Designing a nanobody against lytic murein transglycosylase

The site on this Enterobacteriaceae lytic murein transglycosylase poses a problem of mixed chemistry. Its helices expose leucine, methionine and tryptophan side chains among serines and asparagines, so a binder has to cover greasy surface without stranding the polar groups beside it.

Target sequence: MTGKSQPNACDKLFSVWRASGKQDPLAYLERIRLAMKAGNTGLVTVLAGQMPAEYQTIASAIITLANDPNNVLSFAWATGATDFTRQMAAVAFASVARQDAENARLMIPSLVQAQKLNEEQTQALRDIVAWRLMGNDVTRCAGEMAR

Starting nanobody sequence: QVQLQESGGGLVQAGGSLRLSCAASGNNFKNLSMGWYRQAPGKERELVASISPVGNTNYADSVKGRFTISRDNAKNTVYLQMNSLKPEDTAVYYCAAKLPVDKGDTTLPPEEVHYWGQGTQVTVSS

The two are predicted to dock like this:
């Protein structure tokens, strides 16, 4: 689960959530991230649409990203650079890399600049690309050996 | 991957007009810096015009005021409207694209081009 809190941004969201009887705001954002990672765009749409009014601009960006992860650069350019937006960008990036690892590799410099990624976060994106490229080689080799 | 397909080239008399189109396949058109290069026989490729993801444009001095680059993100297409054509404009025109670091970036150095089209011939007769 998340190991980081957002004290001032979470205070307003937290009070709205408490009044409604719904989950903690941090747990709610983590549900959105996990739904996105699982490819459950319907659940992402429902959860993002239920965010408080001050979050509805980011909610629309989240829904657009979930419907097509290839919007990850547009998302990164349009949103502020927060821990949450970086995590969402990384989830969408992994989906792009799964479909086209070289296209994802070309996006890395832009994502680093737009979301102010540190070296650890940048290396995580590089590892995702490397993993996809390595997996492609293993799959091809296994298929040839099966002959 | 992005694949680029040019169309609209042909033969035209000096003073005439042509509109080149470049249709992009793939998922990332709206985030590309795009442009047109041309190469005349025996000459090096030169950048003619470019357009950033946000619509900033840049032109070679030799075409300013005569050529206009534009993009239609709904159709995944970039256009080059070429007016007042001269015999010196005769060349193969290539669509080119890169994923820029900055969304306003109109630069398109050949070593940074990620995707090239196959080219379309434009011939301007006297």

All structures and binding outcomes here are computed predictions, not measurements. Numbering runs sequentially along each chain rather than by an antibody scheme. Every mutation is in the nanobody, and each trial is built on and compared with the baseline, the best design so far.

1. V101L enlarges a CDR3 valine that rests against the target's P109 and Q113. In sum, the prediction is a large setback. The model cannot place the variant with confidence, so there are no contacts to explain the loss, and the starting design remains the baseline.

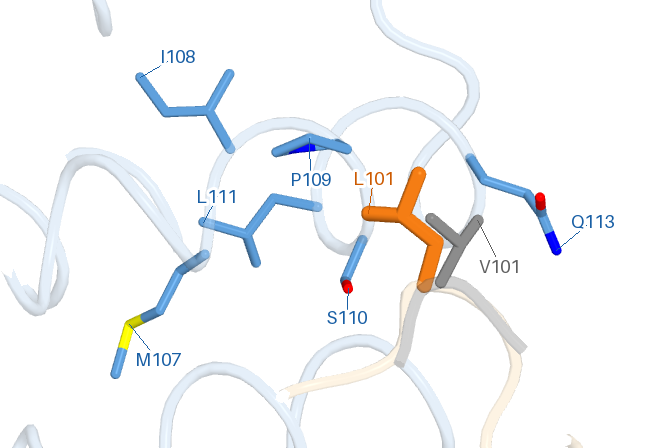
V101L overlaid on the earlier pose near target P109 and Q113, with the old side chain gray, the new one orange and target residues blue. Throughout, dashed lines are the polar contacts of just the one model drawn; the text follows the consensus of the predictions, so the two can differ.

2. N31F replaces a CDR1 asparagine that touches target L73 and W77 and hydrogen-bonds to S74. It seems to diminish predicted affinity and is dropped. No reliable pose emerges, though a bulky ring with no hydrogen-bonding group may be a poor neighbor for that serine.

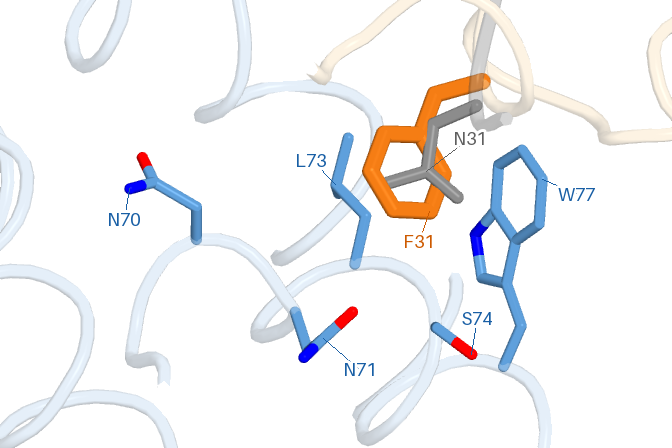
N31F beside target L73, S74 and W77.

3. Y115V shrinks a CDR3 tyrosine that only grazes target N103 and L106. The model says this greatly weakens the interface, so tyrosine stays. The variant's placement is uncertain, and such marginal starting contacts do not account for the loss.

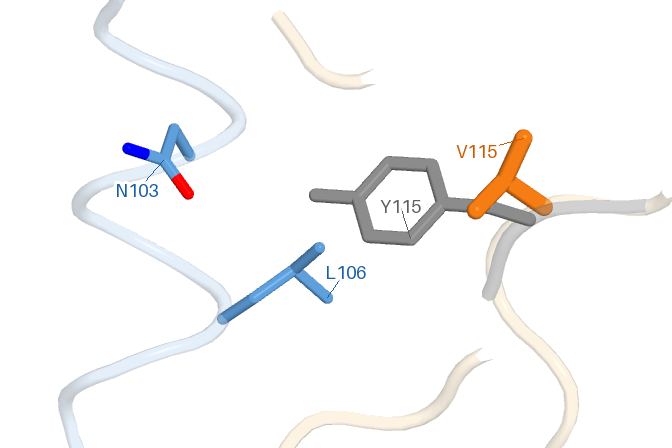
Y115V overlaid on the earlier pose near target N103 and L106.

4. V101A trims the valine lying against target P109 and Q113. With alanine there, the predicted verdict is severe impairment, and valine stays. There is no dependable pose to inspect, but a methyl group may be too short to reach those residues.

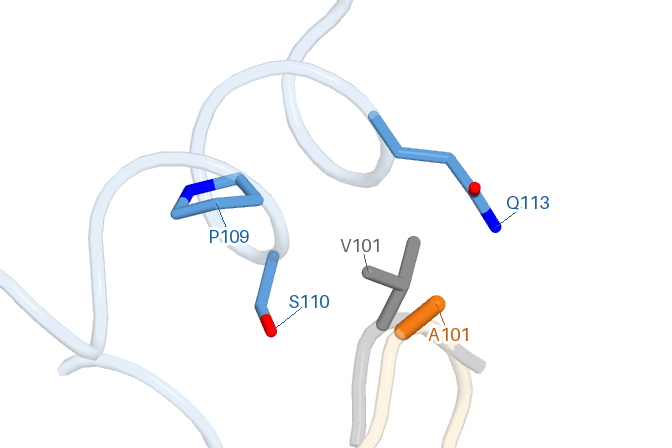
V101A overlaid on the earlier pose near target P109, S110 and Q113.

5. L99F puts an aromatic ring in place of a CDR3 leucine that contacts target L106. The computed result is a large improvement, and this becomes the baseline. F99 keeps that contact and also reaches target L73, N103 and M107. The broader side chain probably spans a largely hydrophobic patch that leucine only partly covers.

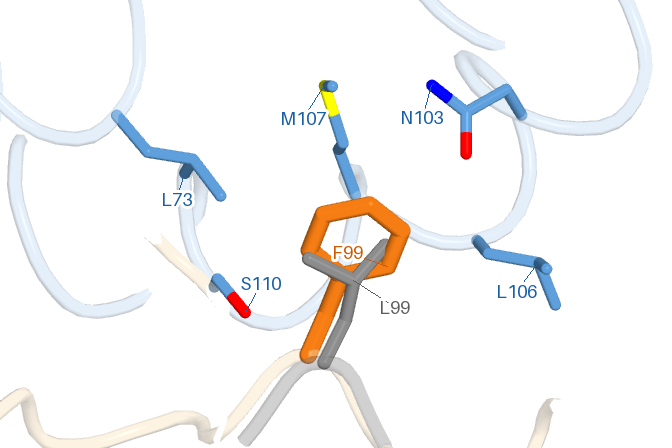
L99F among target L73, N103, L106 and M107.

6. V101L returns, now alongside F99, again replacing the valine against target P109 and Q113. It appears to enhance predicted affinity and is carried forward. L101 keeps both partners and adds a backbone hydrogen bond to Q113. Since the same mutation fails in trial 1, F99 plausibly seats the loop so that the longer side chain can fit.

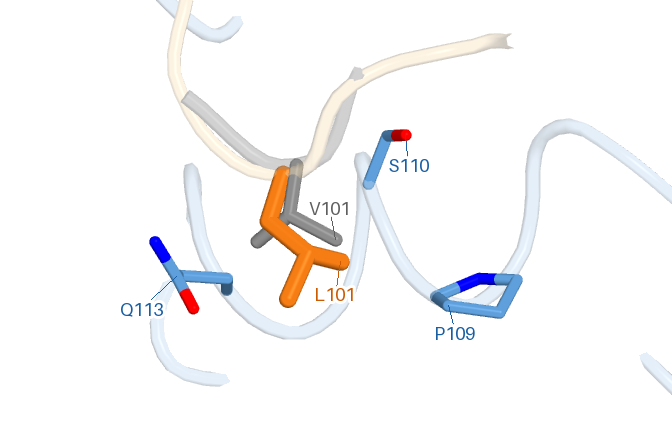
V101L beside target P109, S110 and Q113.

7. N31W puts an indole where asparagine touches target L73 and W77 and hydrogen-bonds to S74. The model reports a much weaker interface, and the baseline stands. W31 lies against the same residues but forms no bond to the serine. Binder K30 and L101 also lose their hydrogen bonds to target N71 and Q113, and F99 leaves target N103, suggesting that the bulk displaces both loops.

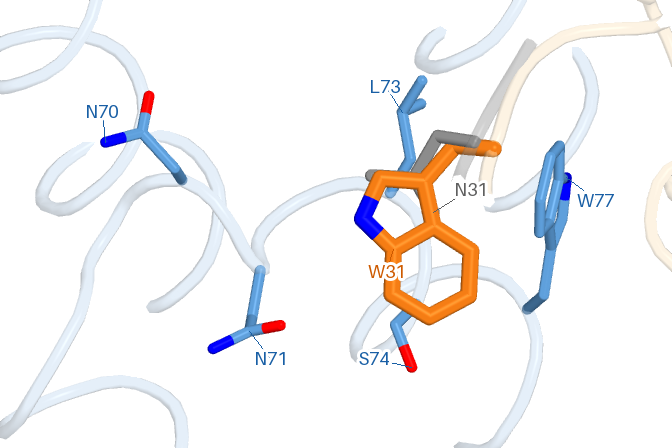
N31W beside target L73, S74 and W77.

8. D102E lengthens a CDR3 aspartate that just brushes target W77 and Q113. With glutamate in place, binding is expected to be about the same, and the mutation is not kept. The new residue hydrogen-bonds to Q113 while binder L101 loses its own bond there, which looks like an even trade.

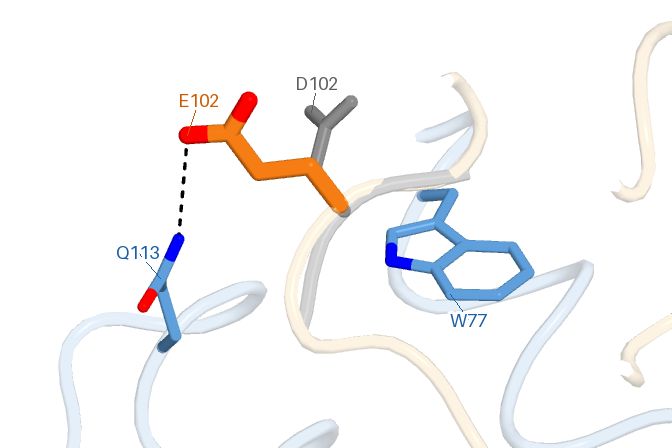
D102E near target W77 and Q113.

9. N31D and K103P arrive together. The asparagine contacts target L73, S74 and W77, and the CDR3 lysine leans on W77. Overall the prediction is an improvement, and both enter the baseline. D31 preserves the packing and the S74 hydrogen bond, P103 still meets W77, and binder N28 gains hydrogen bonds to target N103 and the backbone of target N70. Proline may stiffen CDR3 while aspartate keeps asparagine's shape, but neither can be credited separately.

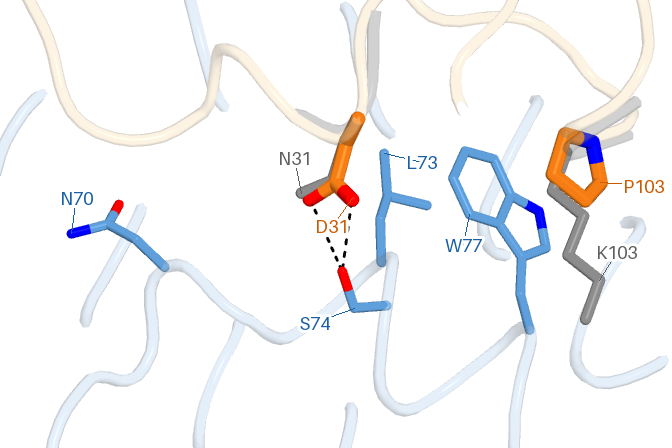
N31D and K103P with target N70, L73, S74 and W77.

10. D31R and P100N alter two residues that touch target W77. The aspartate also meets target L73 and S74, and the CDR3 proline's backbone hydrogen-bonds to target S110. The pair seems to cut predicted affinity sharply and is discarded. No trustworthy pose results. Arginine's bulk, the charge reversal or the loss of proline's rigidity could each be responsible.

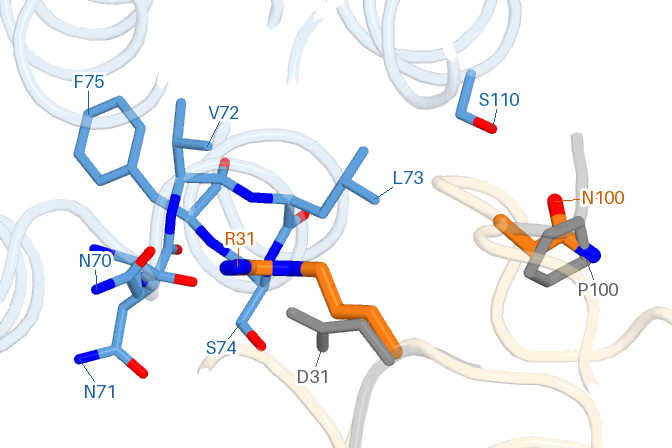
D31R and P100N overlaid on the earlier pose near target L73, S74 and S110.

11. F99A removes the ring covering target L73, N103, L106 and M107, at a position whose backbone now bonds to target S110. The model finds the interface greatly weakened, so F99 stays. Alanine only skims L106 and S110. Binder N28 loses its bond to target N70, although L101 gains a backbone bond to target W77. Leaving the hydrophobic patch uncovered is the likely cost.

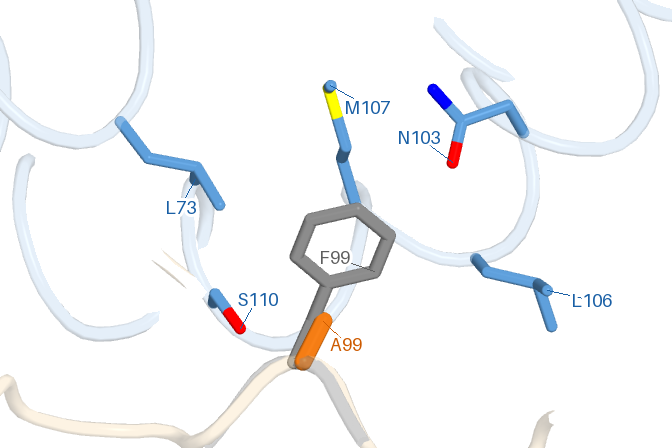
F99A among target L73, N103, L106 and M107.

12. D31Y swaps in a phenol for the aspartate that sits against target L73 and W77 and bonds to S74. The verdict for predicted binding is severe impairment, and D31 stays. Tyrosine actually touches more of the target, hydrogen-bonding to N71, S74 and the N70 backbone. But binder N28 loses its bonds to target N70 and N103, and P53 in CDR2 comes off target W77. The ring apparently wins local contacts at the expense of the wider fit.

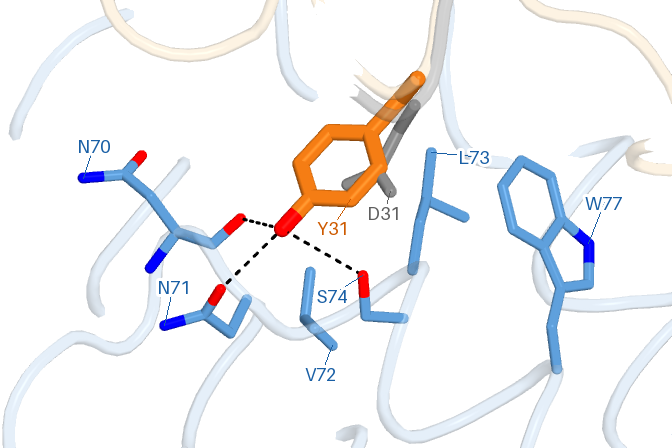
D31Y with target N70, N71, L73, S74 and W77.

13. P103F replaces the CDR3 proline resting on target W77. The prediction amounts to a large setback, so proline is retained. F103 reaches target L73 as well as W77, but binder D31 and P53 lose contact with that tryptophan, and F99 loses its backbone bond to target S110. The ring probably crowds its neighbors, and the loop may miss proline's constraint.

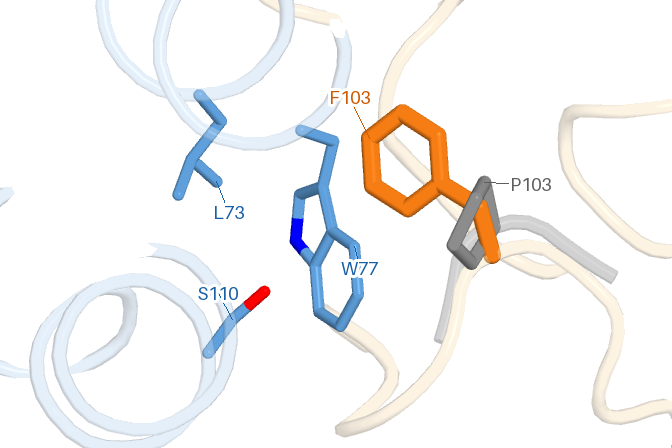
P103F near target L73, W77 and S110.

14. Y115R changes a tyrosine that, in this baseline, hydrogen-bonds to target N103 and lies against L106. It seems to leave predicted affinity intact and is not adopted. Arginine makes only glancing contact with target E102 and L106, so the tyrosine's interactions look dispensable. A long side chain may suit this spot better than the branched valine of trial 3, though the baselines differ.

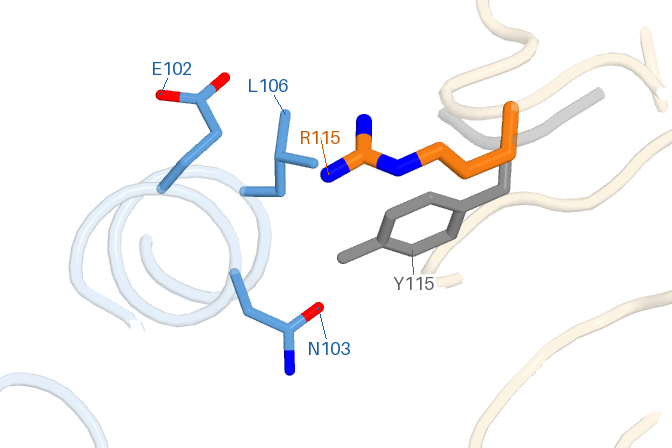
Y115R near target E102, N103 and L106.

15. F99L restores the original leucine in place of the ring spanning target L73, N103, L106 and M107. The model says the interface weakens, and F99 is kept. Leucine holds only L106 and M107. Binder N28 and D31 lose their bonds to target N70 and S74, while L101 gives up packing against target Q113 and gains a backbone bond to W77. The ring thus appears to help position both loops.

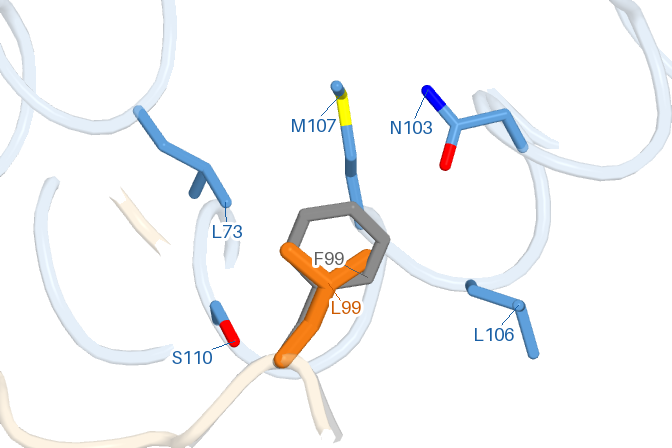
F99L among target L73, N103, L106 and M107.

16. N28S shortens a CDR1 asparagine that touches target M107 and hydrogen-bonds to target N103 and the N70 backbone. With serine introduced, the predicted verdict is essentially no change, and the baseline stands. S28 keeps only the bond to N103, which suggests that the other contacts add little.

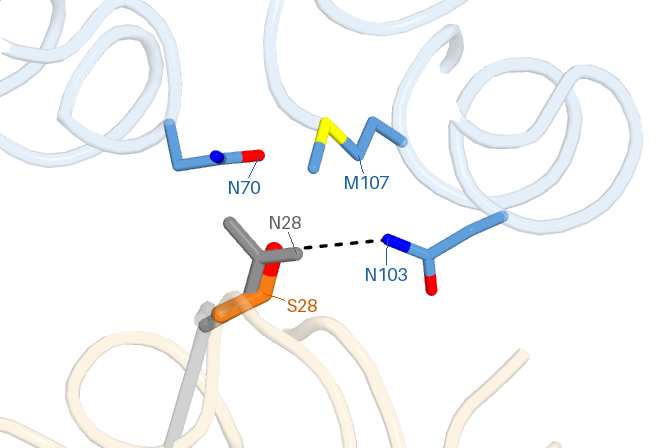
N28S near target N70, N103 and M107.

The best design overall is the baseline from trial 9, carrying N31D, L99F, V101L and K103P. It is predicted to bind far better than the starting nanobody, and its interface is modelled with confidence.

Final sequence: QVQLQESGGGLVQAGGSLRLSCAASGNNFKDLSMGWYRQAPGKERELVASISPVGNTNYADSVKGRFTISRDNAKNTVYLQMNSLKPEDTAVYYCAAKFPLDPGDTTLPPEEVHYWGQGTQVTVSS

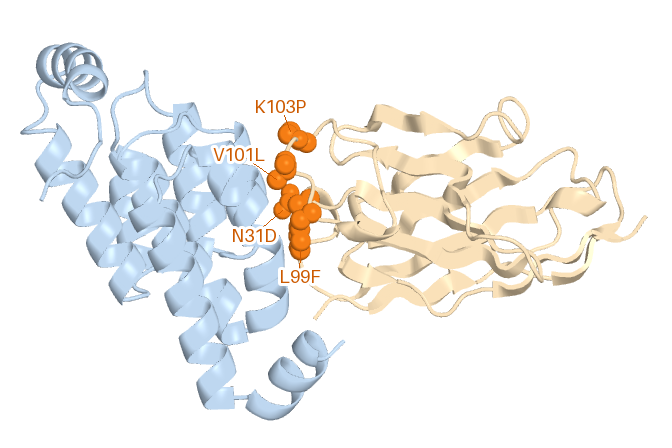
The final complex, with the target pale blue, the binder pale orange and side chains that differ from the start as orange spheres.

The predictions favor a binder anchored by phenylalanine at 99, spread over target L73, L106 and M107, where leucine does less and alanine far less. With that anchor present, they prefer leucine at 101 against target P109 and Q113. They favor compact residues around target W77: prolines at binder 53, 100 and 103, though only the last is changed alone, and a small polar side chain at 31, aspartate or asparagine, that can hydrogen-bond to target S74. Binder positions 28, 102 and 115 tolerate the polar replacements tried. The things to avoid are aromatics at 31, phenylalanine at 103, the D31R and P100N pair and, at least in the starting design, alanine at 101 or valine at 115. On this surface, extra bulk is favored only where it leaves the neighboring contacts in place.